Shaping a nanobody against a DeoR-type regulator

An arginine at the end of a helix is the most distinctive residue of this site, a positive charge beside an exposed isoleucine and a cluster of glutamates. It belongs to a putative DeoR-type transcriptional regulator from Pseudomonadota, and the binder is a nanobody. Nothing here is tested at the bench: the structures and all effects on binding are a model's predictions.

The target, possibly one domain of the protein: MLASQRKQQILQILTEEKQVMSGELSQRFNVSEDSIRRDLRELAAEGKLQRVHGGALPVSAAIAPIETRKACRSPPSRRSPAPPPP

The starting nanobody: QVQLQESGGGLVQPGGSLRLSCAASGRTDGVYAMGWFRQAPGKGREFVASIKWLSGRTDYTDSVKGRFTISRDNAKNTMYLQMNNLKPEDTATYYCARSDRIIPTLREEDVDHWGQGTQVTVSS

Predicted starting complex, target first:
């Protein structure tokens, strides 16, 4: 499967599931997690998704399209263990 | 090559419980959704439940909501159907189903791989 086809499927899955996790995508596509992380970086650079720890989320109007908005909020330790709940 | 193997069917009294399992082997990558369909004698095959393999999101036909629970174990490539409060109308052959297509709902026409079926009979 071409990387461009894989990236298209990642976006389709994200539309249906509202999030994607790198480990599950690696298993689905039978490629390394590094390959998936590279795909996610490229899609994020194109503004098509938002990277988070371990995966990606859909772009939202409050957050995404926005090189211009990022500075107003600090969404730092988003889903990672940092504020941690336990 | 994908192989699906059901187990856990049998004869049970009304009000009883069974747990079905579907173990997937062969090519395990590419799965998007799995689910259960059933076919009673003289009827067409009908959707029972599905689970999105990546997210764990589930869907059920109305007649089983609150009684059946679908789940998955990604590490074992196994899907389960816990069937509680079984009724005579649940009597059917239950088929494991897998779709590799990225779809909002699992329909019979979208199934890429079927298991051979396991019989569930609910009778006194």
């Amino acid at each position: 499967m071409l990387a461009s086809q894989r990236k298209q499927q990642i976006l389709q899955i994200l539309t249906e599931e509202k999030q994607v996790m790198s480990g599950e995508l690696s298993q689905r596509f039978n490629v390394s997690e590094d390959s998936i992380r590279r795909d996610l970086r490229e899609l994020a650079a194109e503004g098509k998704l938002q990277r988070v720890h371990g995966g990606a989320l859909p772009v939202s109007a409050a957050i995404a399209p926005i090189e211009t908005r990022k500075a107003c909020r600090s969404p730092p330790s988003r889903r990672s263990p940092a504020p941690p709940p336990p | 090559q994908v192989q699906l193997q059901e187990s856990g069917g049998g004869l049970v009294q009304p009000g009883g419980s069974l747990r079905l399992s579907c173990a997937a082997s062969g090519r395990t990558d590419g799965v998007y959704a799995m689910g259960w369909f059933r076919q009673a004698p003289g009827k067409g095959r009908e959707f029972v439940a599905s689970i999105k393999w990546l997210s764990g999101r589930t869907d059920y036909t109305d007649s089983v909501k609150g009684r059946f629970t679908i789940s998955r174990d990604n590490a074992k490539n196994t899907m389960y159907l816990q069937m509680n409060n079984l009724k005579p109308e649940d009597t059917a052959t239950y088929y494991c189903a897998r779709s590799d297509r990225i779809i909002p709902t699992l329909r019979e026409e979208d199934v890429d791989h079927w298991g051979q079926g396991t019989q569930v009979t609910v009778s006194s």

Numbering is sequential along each chain, with no antibody scheme. At the start, the target's R28 hydrogen-bonds to the binder backbone at G30 and V31 in CDR1 and D100 in CDR3. The binder's Y32, L54 and I102 gather around target I13, while its K52 and R57 form salt bridges with target E17. Each step makes replacements in the current lead, the best design so far, and is judged against it.

What does L54→V do in CDR2? The design ranks about the same. Leucine rests against the target's I13, E24 and R28, and the shorter valine keeps I13 and R28 but no longer reaches E24. That contact seems to add little here, and leucine stays.

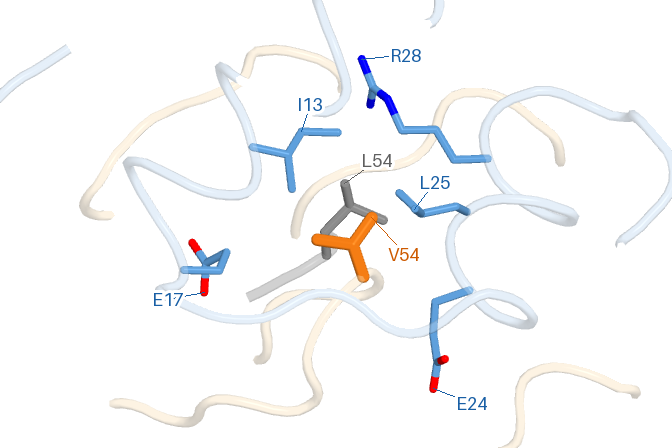
L54→V beside target I13, E17, E24, L25 and R28, with the old side chain gray, the new one orange and target residues blue. Dashes in these pictures mark polar contacts in a single prediction; the text goes by what most predictions agree on, which may be fewer bonds.

How does V31→T/K52→L/S55→Q fare? It ranks far worse, and the model cannot place the nanobody reliably. In the current lead, V31 offers its backbone to target R28, while K52 and S55 in CDR2 both engage target E17. Leucine cannot form lysine's salt bridge, but any of the replacements could be responsible.

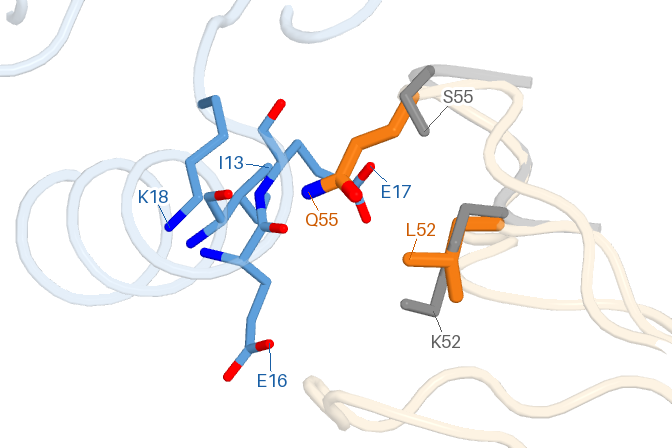
S55→Q and K52→L, laid onto the earlier pose, near target I13, E16, E17 and K18.

What about S55→N/I102→Q? The predicted effect is strongly negative, with no dependable pose. S55 donates or accepts a hydrogen bond at target E17 in the current lead, and I102 in CDR3 lies along the target helix at Q9, Q12 and I13. A polar glutamine may cover that surface poorly, though the change at 55 could matter too.

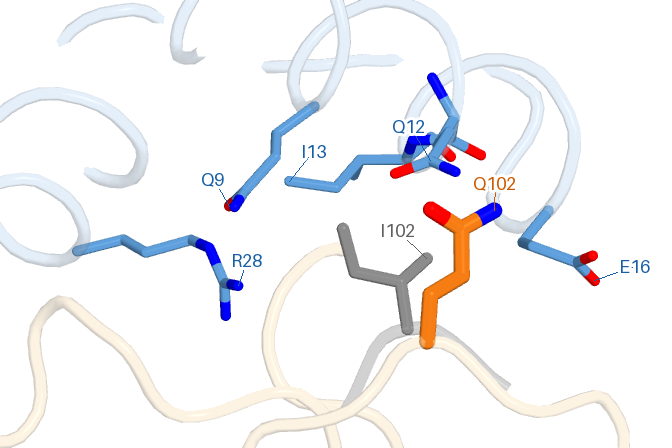
I102→Q, laid onto the earlier pose, among target Q9, Q12, I13, E16 and R28.

Does D110→T in CDR3 make a difference? The ranking is essentially unchanged. Neither side chain makes lasting contact with the target, which probably explains why removing the charge matters so little. The starting design remains the current lead.

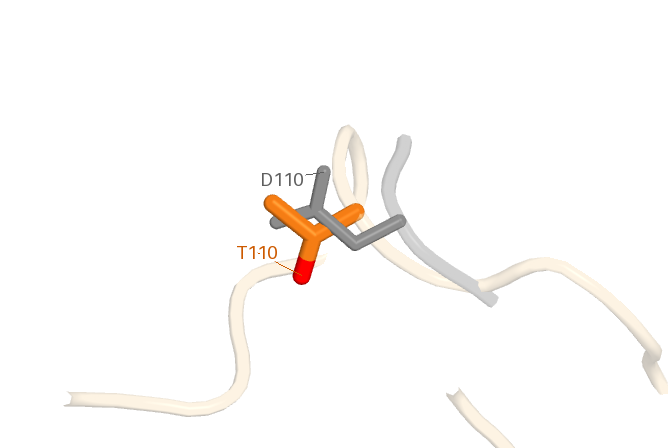
D110→T, with no target residue close enough to be drawn.

What happens with R57→Y in CDR2? The modelled interface deteriorates sharply, and no clear pose emerges. Arginine pairs with the charge of target E17 and hydrogen-bonds to the backbone of E16 and E17. Tyrosine is neutral and less flexible, so it probably cannot do the same work along this acidic edge.

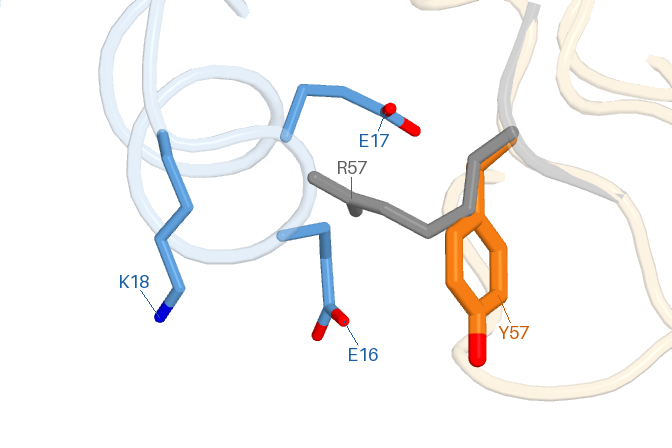
R57→Y, laid onto the earlier pose, by target E16, E17 and K18.

How does CDR1 take D29→F? The design ranks better and becomes the current lead. Both aspartate and phenylalanine sit against the target's N30, in a loop just past the helix. Since the partner is the same, the gain may come from the ring's broader surface, or from no longer holding a charge against it.

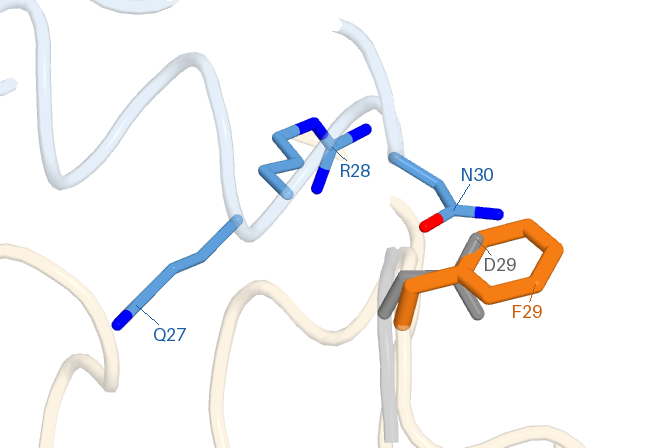
D29→F near target Q27, R28 and N30.

What follows from R57→I/I103→Y? The predicted effect is large and negative, and the nanobody's placement becomes uncertain. Isoleucine cannot reproduce the salt bridge from R57 to target E17, while I103 in CDR3 only grazes target E16 in the current lead. The earlier result with R57→Y points to the missing arginine, although a bulky ring at 103 may add to the cost.

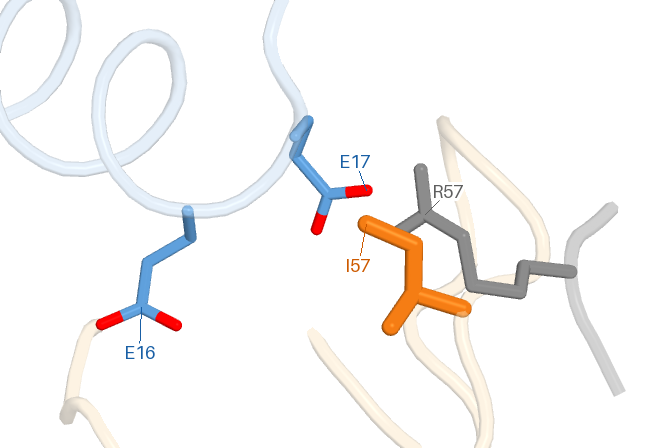
R57→I next to target E16 and E17.

Where does F29→K/I103→L land? It ranks worse. Lysine gives up the ring's contact with target N30 and only brushes Q27 and R28, while position 103 stays at the fringe of target E16. Target R28 also loses its backbone-to-backbone bond with binder G30, its bond to D100 and its packing with I102. A positive charge so near that arginine may unsettle it.

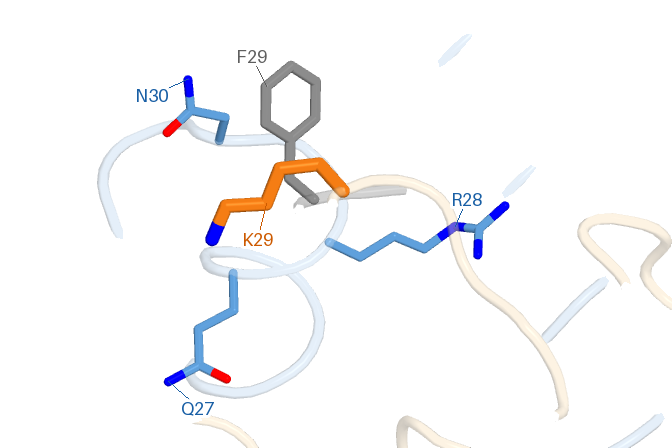
F29→K with target Q27, R28 and N30.

What comes of Y32→W/L54→I/S55→K, spanning CDR1 and CDR2? The modelled interface improves, and all three replacements enter the current lead. Tryptophan gives up tyrosine's hydrogen bond to target E17 but spreads across I13, E16 and E17. Isoleucine keeps leucine's partners.

Lysine at 55 trades serine's hydrogen bond for a longer reach, lying along target E17, bonding to the backbone of Q19 and forming a salt bridge with E24. Meanwhile, binder K52 loses its bridge to E17. Wider packing and a new charge pair plausibly outweigh the losses, but no single replacement can take the credit.

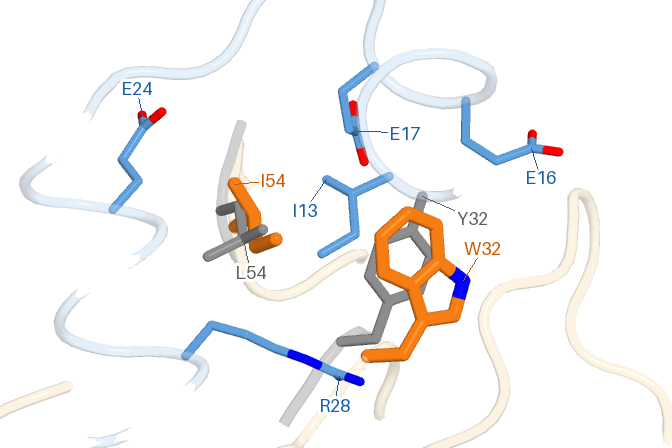
Y32→W and L54→I among target I13, E16, E17, E24 and R28.

How does F29→W/K52→L compare? It ranks far worse. Locally, little changes: tryptophan still lies against target N30, and leucine, like lysine, only skims target E17. However, binder R57 loses its salt bridge to E17. K52 may support that pairing indirectly, or the larger ring may disturb the fit.

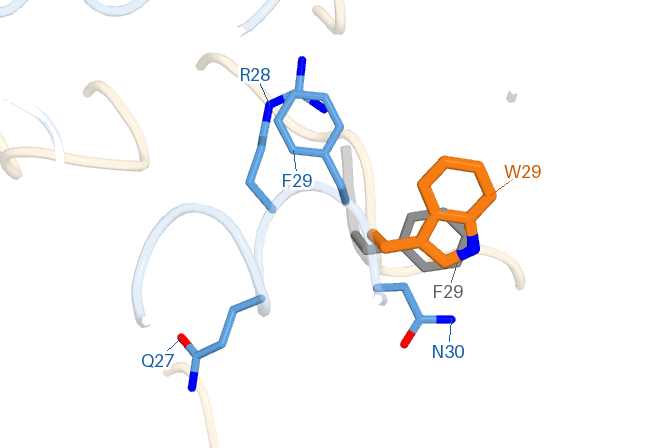
Binder F29→W beside the target's Q27, R28, F29 and N30.

What is the effect of F29→E/I102→V/I103→V? The modelled interface deteriorates badly. Glutamate makes only glancing contact with target Q27, R28 and N30, and valine at 102 keeps target Q12 and I13 but falls short of Q9. Position 103 remains marginal. Thinner packing in both CDR1 and CDR3 is a likely cause.

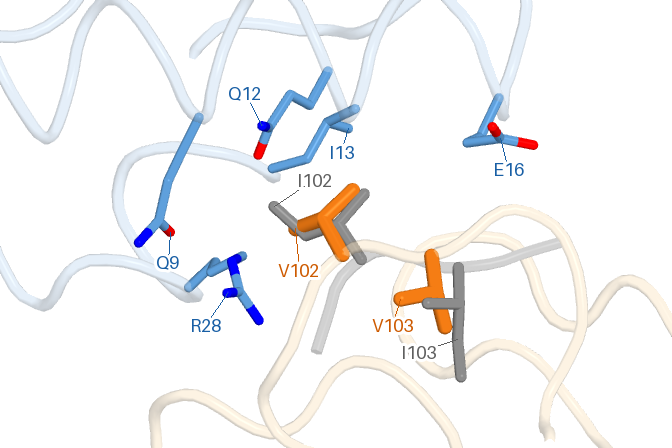
I102→V and I103→V along target Q9, Q12, I13, E16 and R28.

And W32→N/K55→S? The design ranks far worse, and the model settles on no convincing arrangement. Asparagine has much less surface than tryptophan to lay over target I13, E16 and E17, and serine lacks lysine's reach and charge for target E24. Serine is compatible with a pose in the starting design, which casts some suspicion on the lost ring.

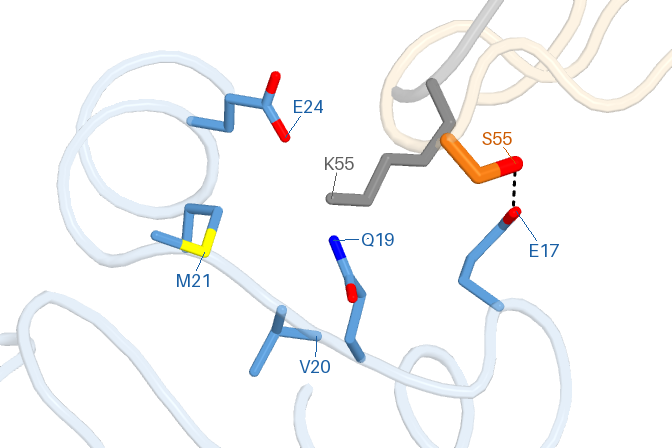
K55→S near target E17, Q19, V20, M21 and E24.

What does G30→V/W32→Y/R57→N bring? Its predicted effect is strongly negative, leaving no trustworthy pose to inspect. Tyrosine is simply the original residue at 32, so the other replacements are likelier causes. Valine may strain the backbone that glycine presents to target R28, and asparagine cannot form arginine's salt bridge with target E17.

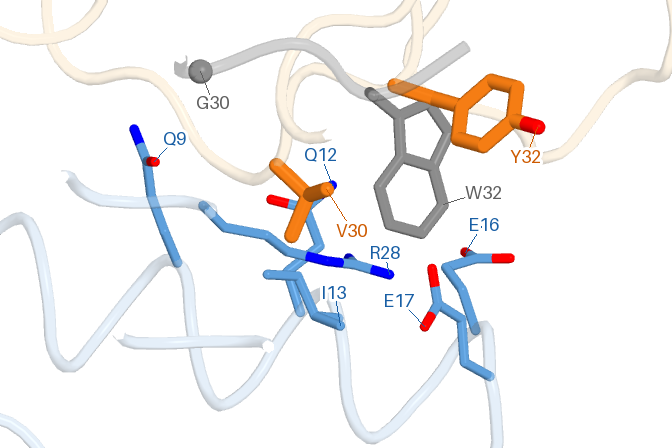
W32→Y and G30→V with target Q9, Q12, I13, E16, E17 and R28.

How does W32→N/K52→R turn out? The modelled interface deteriorates steeply. Arginine at 52 gains a salt bridge with target E17, but asparagine leaves the target's I13, E16 and E17 and merely brushes R28. The added charge pair apparently cannot make up for losing the aromatic cover.

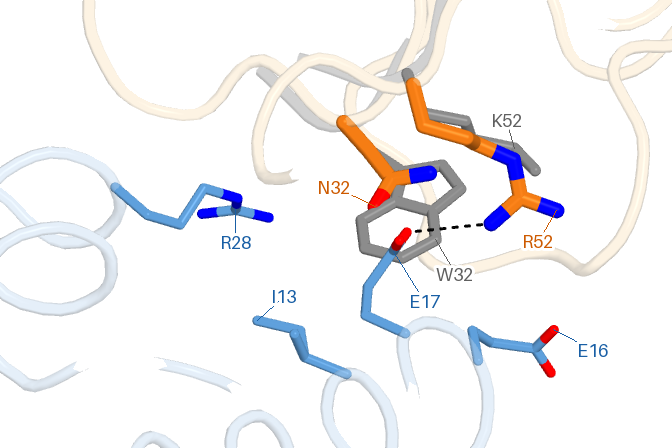
W32→N and K52→R around target I13, E16, E17 and R28.

What if F29→D restores the original residue? The design ranks worse. Where phenylalanine sits against N30, aspartate now makes only faint contact with the target's R28, F29 and N30. This isolated reversal shows that the predicted preference for the ring persists after the replacements at 32, 54 and 55.

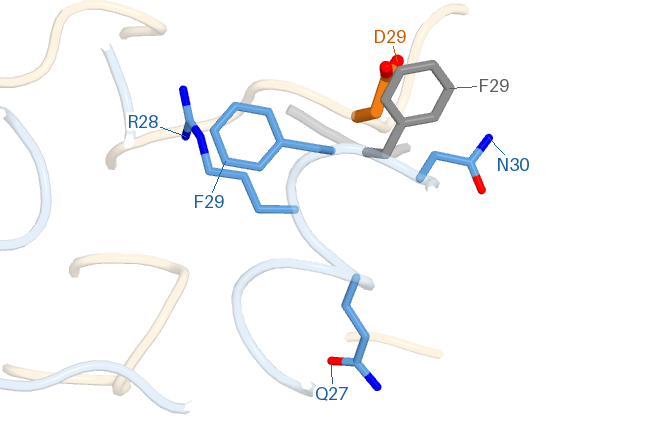
Binder F29→D beside the target's Q27, R28, F29 and N30.

What does F29→Y/S99→T change? The predicted effect is positive, and both replacements join the current lead. Tyrosine rests on target N30 as phenylalanine does, and position 99 in CDR3 has no consistent target contact with either side chain. The contacts do not explain the gain or show which replacement supplies it.

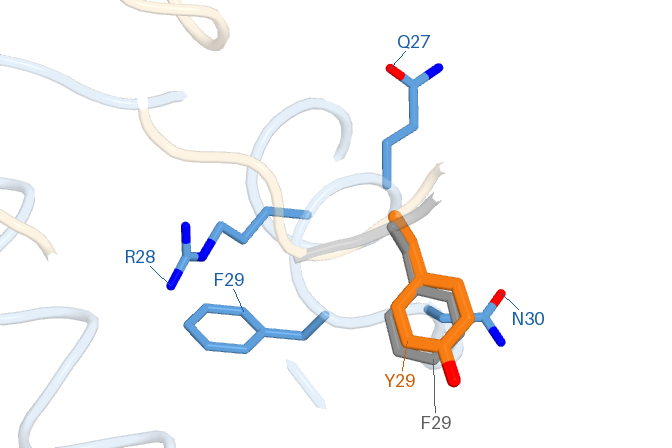
Binder F29→Y beside the target's Q27, R28, F29 and N30.

How does CDR2 respond to I54→F/R57→S? The modelled interface deteriorates. Phenylalanine leaves target I13 and E24 to lie against Q27 and R28, and serine keeps none of arginine's links to target E16 and E17. Hydrogen bonds from binder G30 and V31 to R28, and from K55 to target Q19, also disappear, suggesting that the disturbance spreads beyond the replaced residues.

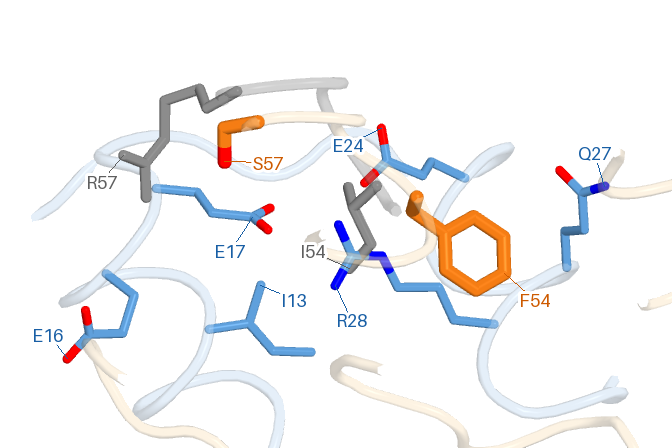
I54→F and R57→S among target I13, E16, E17, E24, Q27 and R28.

What happens to CDR1 with Y29→P/G30→L? The design ranks far worse, and the pose shifts. Proline loses target N30 and hardly reaches R28. Leucine leans on the target's R28 and F29 without glycine's backbone hydrogen bonds. Binder D100 also lets go of R28, and R57 moves its backbone bond from target E16 to E17. Both new residues restrict the backbone more than the old ones, which may deny the loop its earlier shape.

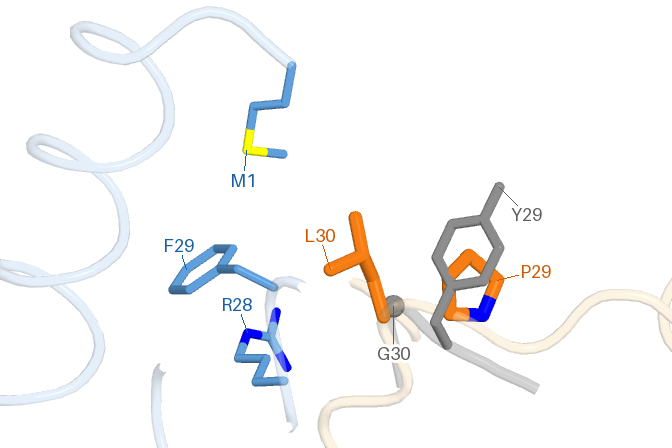
G30→L and Y29→P, with the old binder laid onto the new pose, near target M1, R28 and F29.

The best design overall carries D29→Y/Y32→W/L54→I/S55→K/S99→T. It ranks far better than the start, and its interface is predicted with confidence.

Its sequence: QVQLQESGGGLVQPGGSLRLSCAASGRTYGVWAMGWFRQAPGKGREFVASIKWIKGRTDYTDSVKGRFTISRDNAKNTMYLQMNNLKPEDTATYYCARTDRIIPTLREEDVDHWGQGTQVTVSS

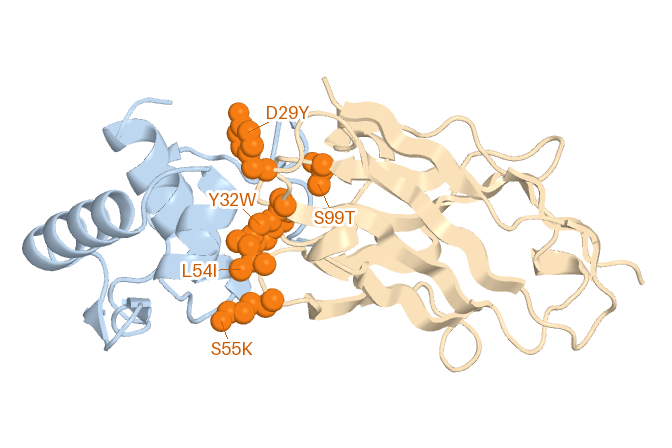
The final complex, with the target pale blue, the binder pale orange and side chains that differ from the start as orange spheres.

The predictions favor a binder that meets the target's R28 with backbone hydrogen bonds from positions 30, 31 and 100, keeping glycine at 30. Around target I13 they favor broad nonpolar cover, supplied by tryptophan at 32 and isoleucine at 102, with an aliphatic side chain at 54. Against target N30, position 29 does best with phenylalanine or tyrosine.

The acidic edge is best matched by long, positive side chains: arginine at 57 for target E17 and lysine at 55 for target E24. Every step that replaces R57 or K52 ranks worse, though only R57 is tested alone. The other things to avoid, mostly inferred from combined replacements, are a charge at 29, a bulky residue at 30, a small polar residue at 32, and a shorter or more polar side chain at 102.